# Shaping a nanobody against an MPN domain protein

The surface that this nanobody covers is built from two helices, the loops that follow them and the start of a strand. It belongs to an MPN domain-containing protein from Bacillota. Valine, leucine and alanine side chains make much of the patch hydrophobic, an arginine and a glutamate add charge, and glycine-containing loops leave backbone groups open to hydrogen bonding.

Target sequence: MGVADSSSKKKPGGVHQGHRQRVKQEFMARGLAGMPDHRALELLLFFSIPQGDVNPLAHELVEQFGSLAGVFNATREQLLAVKGIGENTATLIHLMPALAGRYLEERSSFEGQLTDSWHFKELLMPLFFGARNEMVYVVCMDGKQKLISCRKLGEGVPDQVEVTGRQVVEAALACGATRVALAHNHVSGIAMCSAQDVHTTKYLAQLLRQVGVCLVDHFVIAEDEMVSMRESGYLTV

Starting nanobody: QLQLVESGGGLVQAGGSMRLSCAASRNIESYAMGWHRQAPGKQRELVAKIYRTRINYADSVKGRFTISRDNTKNTVYLQMNSLKVEDTAVYYCAAFDISEIELYWGQGTQVTVSS

Computed backbone of the complex, before any changes:
Amino acid sequence: MGVADSSSKKKPGGVHQGHRQRVKQEFMARGLAGMPDHRALELLLFFSIPQGDVNPLAHELVEQFGSLAGVFNATREQLLAVKGIGENTATLIHLMPALAGRYLEERSSFEGQLTDSWHFKELLMPLFFGARNEMVYVVCMDGKQKLISCRKLGEGVPDQVEVTGRQVVEAALACGATRVALAHNHVSGIAMCSAQDVHTTKYLAQLLRQVGVCLVDHFVIAEDEMVSMRESGYLTV
Amino acid sequence: QLQLVESGGGLVQAGGSMRLSCAASRNIESYAMGWHRQAPGKQRELVAKIYRTRINYADSVKGRFTISRDNTKNTVYLQMNSLKVEDTAVYYCAAFDISEIELYWGQGTQVTVSS
């Protein structure tokens, strides 16, 4: 076999092209599960380093920065100091956590709008995971119920968390919200709307309306359970 | 007790512009200030509000109306551009005292937009 191929010529020892296909096929079949850090990084490097064996470079990056996360957290200057890392590769490495972060924000907001209880559950449940105190949060949203911010208003002993109308109104106005939701937890109890919770919530809803803010719901959280006051029939906003 | 006095209303042709002013009897820096309007036979609705650096508008006026304030003159403004007949209403200045949980209203000023 002596015919020269001039259209996509490779250097002698084109074994790394077969290797690249095998790593890509592994990812397409099983995702990243079970893939060691250097292999996952090697796969990423294929897209910024189009030719050659990047396996040694992937190993070097993991060794130097400690882990895949360590590589993504490295500064641009630290990355460029590694032989074989150019501007495109350093940019790609920094782009990955930035895109992942934006993807997670958009996914947790479901089309960017908090319209259903499950949207709120996805946002709120992590805030109360492992909580040892009662906490109160306000979820500030715009007129389309897109998240503006989610803020803790108070924390204290069970049944003693104090949240004033002043605090709620100021938080809503300070973030420019036109819609809000409230959330609180019961540390060692059932997710259940007390009569006092309902009374306070109705007062706050009326107060917020005076400044052009709609209180759309109040969620009560205990352990893995979240109860909506609106869906439970205690609140009509 | 806070007093609010609106001025600047009147008759204007559709497509025209008008600026409303609301003079307050004391410093308004800590208040949430707003403009509301009430058309004949309709409920009063929020048009624009301002608190610190945060501004909100009703959808029906976005891009046409601008709320602003001058804390040194204790005055809030509503600049109304590209006026429509549907903007005809009595316009009220409102101030909300967050610390006292108290809402104050002006007497209102009539805005009439003719076709």

Numbering runs sequentially along each chain and follows no antibody scheme. The nanobody has 115 residues, so every higher number belongs to the target. All structures and outcomes described here are computed, and none has been measured in an experiment.

The starting nanobody meets the target through CDR2 and CDR3. In CDR2, K49, Y51, R54 and N56 cover the target's stretch from L173 to T178. In CDR3, F96, I98, I101 and L103 lie across the two helices. Each design is made from the current lead, initially this starting sequence, and is compared with it.

## CDR2 and the margins of the interface

The first design, Y51R, is predicted to weaken binding sharply. The nanobody's Y51 rests against target L173 and A174 near the end of a helix, and with arginine in its place the nanobody can no longer be positioned reliably. A broad aromatic ring probably suits these nonpolar side chains better than a flexible, charged one does.

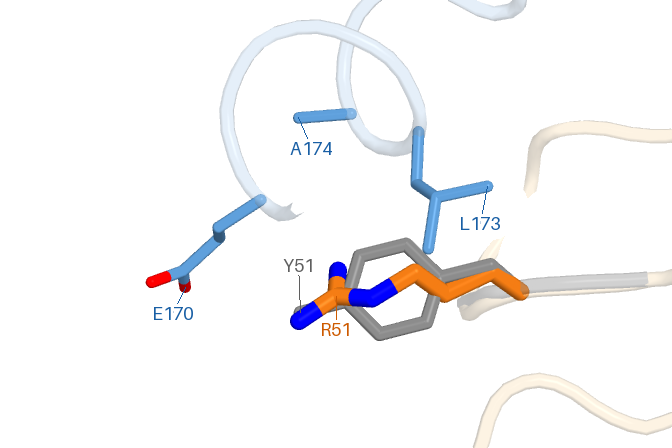
Y51R laid onto the earlier design's pose, with the old side chain in gray, the new one in orange and target residues E170, L173 and A174 in blue. Only one of the repeated predictions is pictured each time, with dashes for its possible hydrogen bonds; the text follows the consensus of the predictions, so the two can differ.

S30T, in CDR1, leaves predicted binding about the same. Neither serine nor threonine keeps up a contact with the target, so the added methyl group has little to act on. Elsewhere, the nanobody's I101 picks up target G165 while N56 loses touch with target T178. The substitution is not kept.

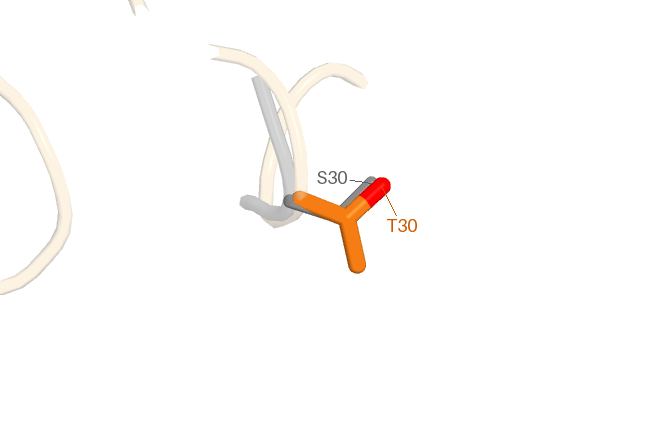
S30T, with no target residue near enough to be drawn.

Pairing Y51R with L103S gives a design that ranks far worse. It removes both the ring that covers target L173 and A174 and the leucine that touches target Q210, and no dependable binding arrangement emerges. Because Y51R alone already brings a large loss, this result says little about serine at position 103.

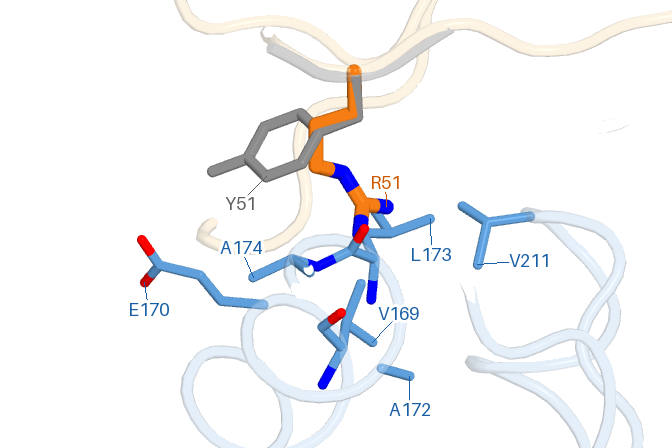
Y51R laid onto the earlier design's pose, with target residues V169, E170, A172, L173, A174 and V211.

N56L is predicted to impair binding. The nanobody's N56 makes a hydrogen bond to the backbone of target G176 and leans on T178, whereas the leucine variant has an uncertain placement. Leucine is similar in size to asparagine, but its side chain cannot form hydrogen bonds, which suggests that this exposed loop needs a polar partner.

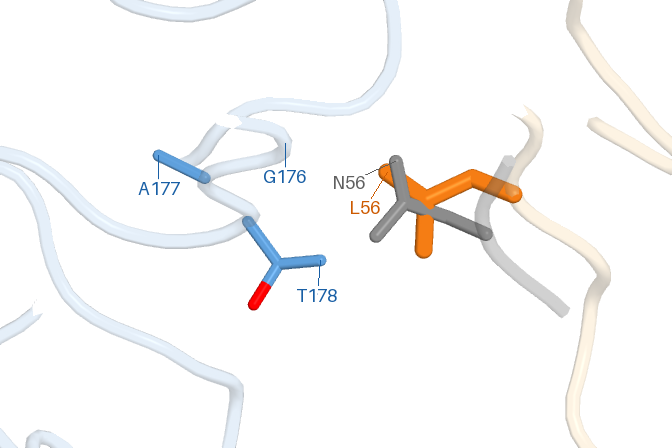
N56L beside target residues G176, A177 and T178.

E102Q, in CDR3, is predicted to improve binding. Neither side chain has a lasting contact with the target, so the contacts do not explain the gain. The substitution removes a negative charge while preserving shape, and it might act through longer-range electrostatics or the conformation of the loop. This design becomes the current lead, and Q102 is carried forward.

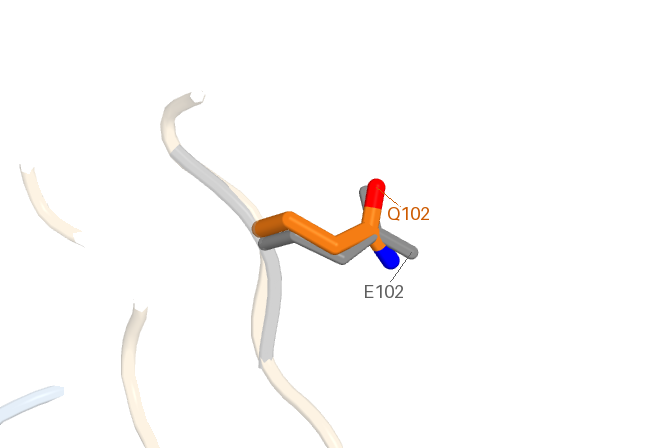
E102Q, with no target residue close enough to appear.

## The aromatic contacts with the target's helices

With Y51M, the design ranks far worse. In the current lead, Y51 forms a hydrogen bond with target E170 as well as covering L173 and A174, and the methionine variant finds no well-defined position. Since both a charged and a hydrophobic replacement fare badly, nonpolar character alone seems insufficient. The rigid ring, perhaps helped by its hydroxyl, is the likelier requirement.

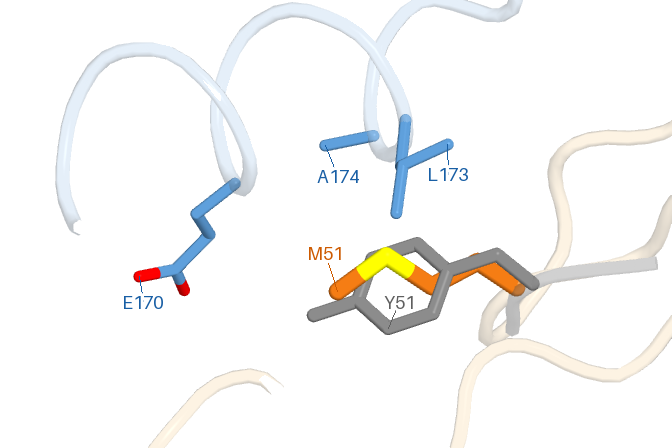
Y51M near target residues E170, L173 and A174.

F96L is predicted to diminish binding. The nanobody's F96 bridges the two target helices by touching V169 on one and V211 on the other. With leucine, the modelled complex is too uncertain for new contacts to be read. Leucine remains hydrophobic but is smaller, and it may not span that gap as well.

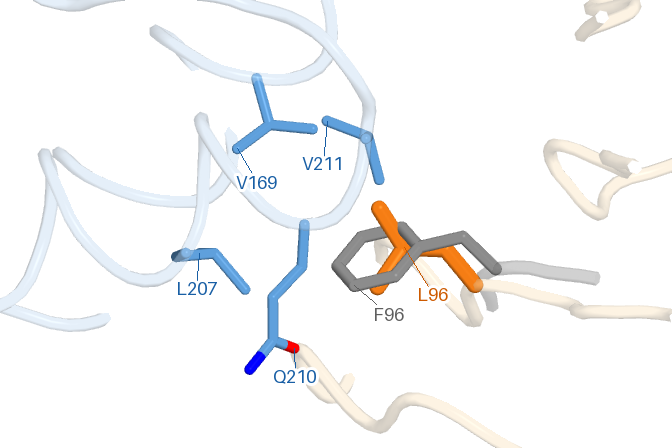
F96L among target residues V169, L207, Q210 and V211.

At the same position, F96H is predicted to weaken binding greatly. Phenylalanine's contacts with target V169 and V211 again give way to an unresolved placement. Histidine retains a flat ring, but a smaller and more polar one, whose nitrogens are probably costly to bury between valines. Taken together, the two substitutions suggest that both size and hydrophobicity matter here, and F96 stays.

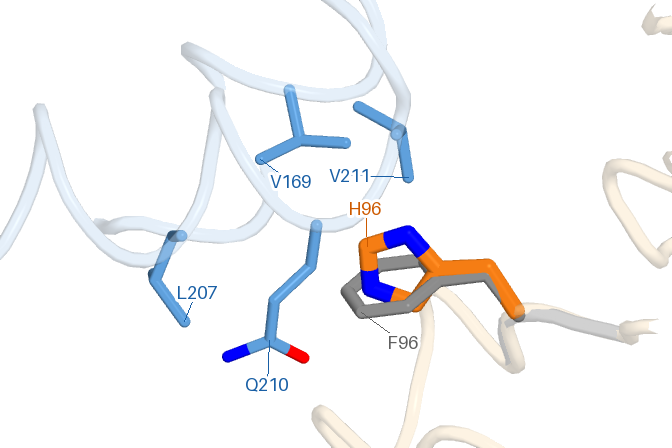
F96H laid onto the earlier design's pose, with target residues V169, L207, Q210 and V211.

## Around target R166 and L173

The next design combines R54K with S99E and is predicted to boost binding. K54 lies against target A174, C175 and G176, just as the arginine does. At position 99, a backbone hydrogen bond to target R166 gives way to a salt bridge between the new glutamate and that arginine. Meanwhile, Y51 loses its hydrogen bond to target E170.

The charge pair is a plausible source of the gain, but the substitutions arrive together and neither can take the credit alone. Both join Q102 in the current lead.

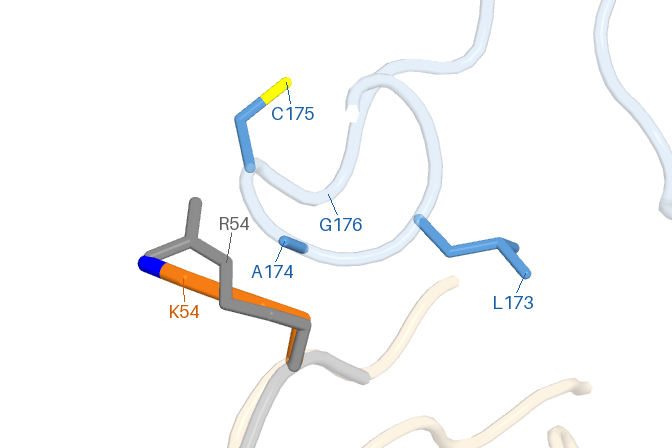
R54K alongside target residues L173, A174, C175 and G176.

E99Y together with I101V ranks worse. Tyrosine still touches target R166 but cannot form the salt bridge, while valine keeps isoleucine's contacts with target R166 and L207 using one carbon fewer. Either the missing charge or the smaller hydrophobic surface could be responsible, and this design does not separate them.

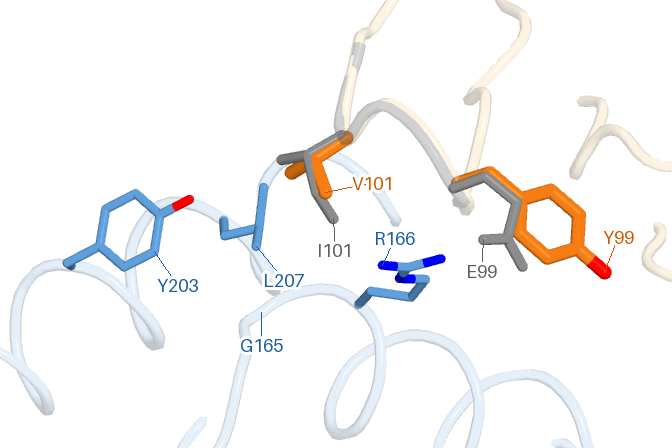
I101V and E99Y with target residues G165, R166, Y203 and L207.

Combining K49L and Y51K is predicted to impair binding severely. In the current lead, K49 runs along target L173 and donates a hydrogen bond to the backbone of V211, while Y51 covers L173 and A174. The variant has no trustworthy placement. Leucine cannot supply that hydrogen bond, and every replacement of Y51 so far has fared badly, so both substitutions may contribute.

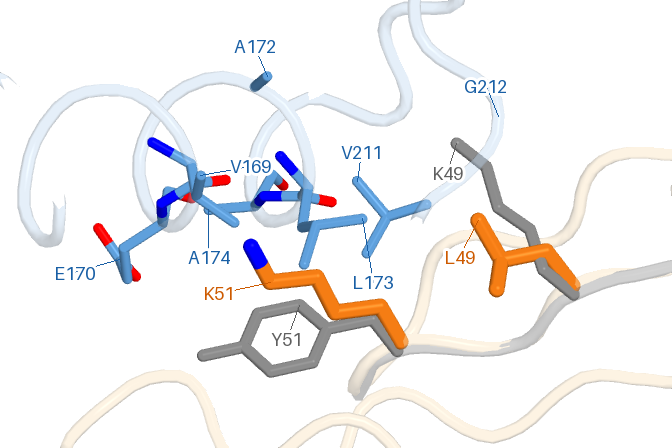
K49L and Y51K laid onto the earlier design's pose, with target residues V169, E170, A172, L173, A174, V211 and G212.

On its own, E99F is predicted to diminish binding. Like tyrosine, phenylalanine rests against target R166 without pairing with its charge. This time there is no second substitution to cloud the comparison, which supports the inference that an acidic side chain serves this arginine better than an aromatic ring does.

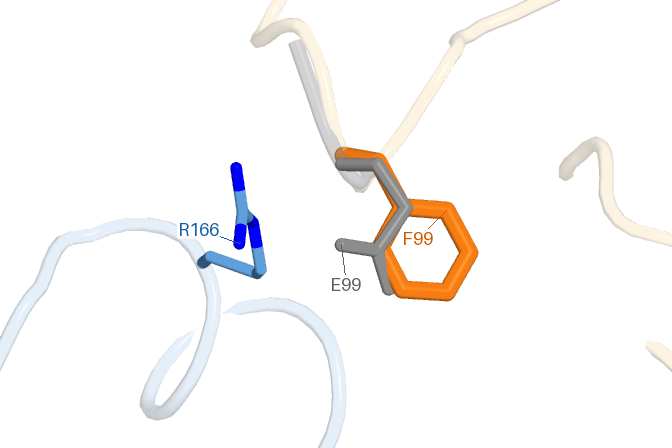
E99F next to target residue R166.

A design carrying N56T and I98Q ranks far worse. Before the change, N56 bonds to the backbone of target G176 and touches T178, and I98 nestles against target R166, E170 and L173. Afterwards, the nanobody's position is unclear. Threonine may be too short to reach the backbone, and glutamine may fit the helix face less well than a branched hydrocarbon, but their shares of the loss are unknown.

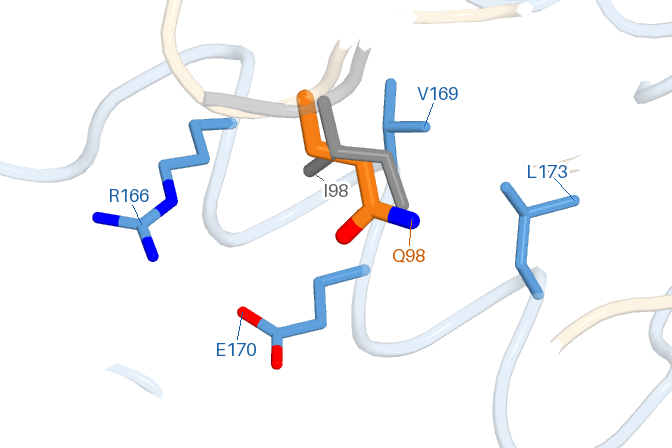
I98Q facing target residues R166, V169, E170 and L173.

K49Y is predicted to weaken binding by a wide margin. Tyrosine keeps the contact with target L173, adds one with G176, and trades lysine's hydrogen bond to the V211 backbone for bonds to the backbones of A172 and A177. Its neighbors adjust as well: the nanobody's L46 reaches target G212, Y51 meets E170 and N56 settles against G176, while K54 loses G176.

New contacts therefore do not guarantee a better design. The bond to target V211 or the positive charge may matter more, or the ring may be too bulky, but the contacts alone do not settle it.

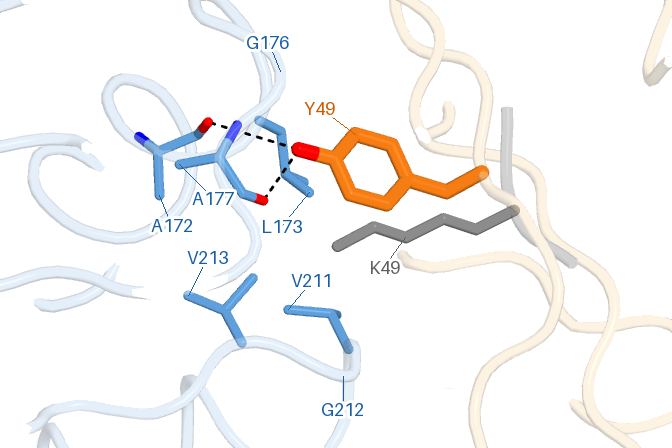
K49Y surrounded by target residues A172, L173, G176, A177, V211, G212 and V213.

## The flanks at target L207 and C175

I101L is predicted to strengthen binding. Isoleucine touches target R166 and L207, whereas leucine keeps L207 and meets G165 in place of R166. The nanobody's F96 also gains a contact with target Q210. Leucine has the same atoms as isoleucine but branches farther from the backbone, which may let it fit the space beside the glycine. L101 joins K54, E99 and Q102 in the current lead.

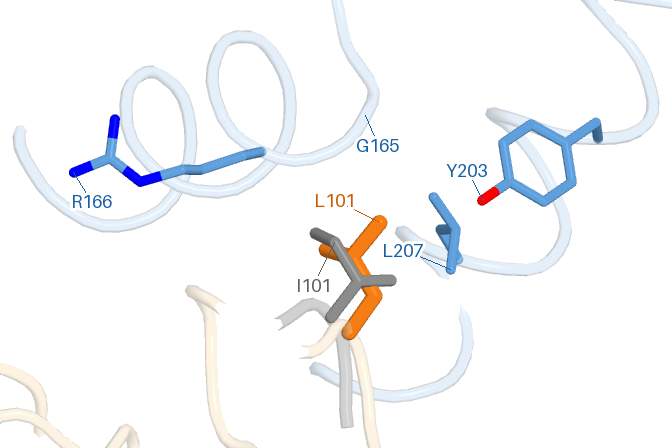
I101L with target residues G165, R166, Y203 and L207.

Changing that residue again, L101M, produces a design that ranks far worse. Methionine reaches target G165 and L207, as leucine does, and adds R166. K49 gains a hydrogen bond to the backbone of target A177, while F96 loses Q210. These shifts do not readily explain so large a drop. One possibility is that a flexible, unbranched chain holds CDR3 in place less well than leucine.

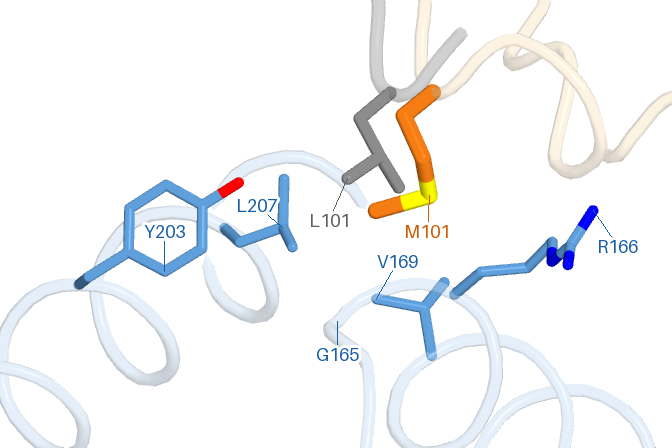
L101M with target residues G165, R166, V169, Y203 and L207.

K54W is predicted to diminish binding steeply. Tryptophan retains lysine's contacts with target A174, C175 and G176 and adds a hydrogen bond to the A174 backbone. The losses appear elsewhere, as the nanobody's K49, F96 and I98 part from target L173, Q210 and R166, respectively. The large ring may shift the whole nanobody in a way that flexible lysine and arginine do not, and the loss of their positive charge could also count.

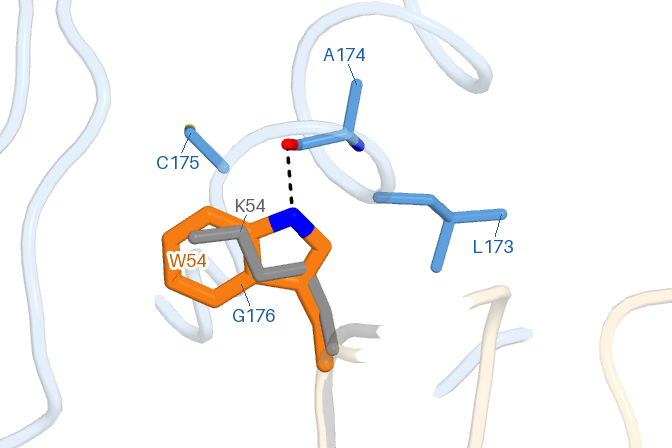
K54W against target residues L173, A174, C175 and G176.

## The whole interface

The best design overall carries R54K, S99E, I101L and E102Q. It ranks far better than the starting nanobody, and its interface is predicted with confidence.

Final nanobody: QLQLVESGGGLVQAGGSMRLSCAASRNIESYAMGWHRQAPGKQRELVAKIYRTKINYADSVKGRFTISRDNTKNTVYLQMNSLKVEDTAVYYCAAFDIEELQLYWGQGTQVTVSS

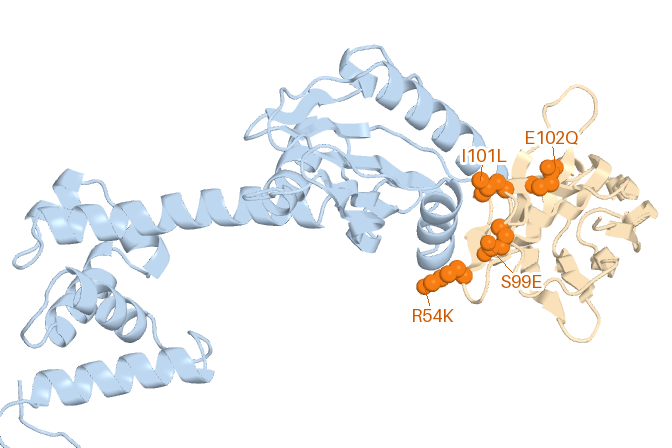
The whole final complex, with the target in pale blue, the nanobody in pale orange and the side chains that differ from the start as orange spheres.

The predictions favor a binder that covers the target's hydrophobic helix faces with well-fitting side chains. Tyrosine at 51 lies over target L173 and A174 and, in the final model, bonds to E170. Phenylalanine at 96 spans target V169, Q210 and V211, and leucine at 101 fits against G165 and L207. I98 and L103 extend this nonpolar cover, although neither is tested alone.

Around that core, the predictions favor polar side chains matched to their partners: lysine at 49 for the target's V211 backbone, asparagine at 56 for the G176 backbone, and glutamate at 99 for R166. A flexible, positively charged residue suits position 54, and glutamine is preferred over glutamate at 102, away from direct contact.

They disfavor replacing the rings at 51 and 96, swapping the amide at 56 for leucine, putting methionine at 101, and introducing bulky aromatics at 49, 54 or 99, even where the new side chain makes extra contacts.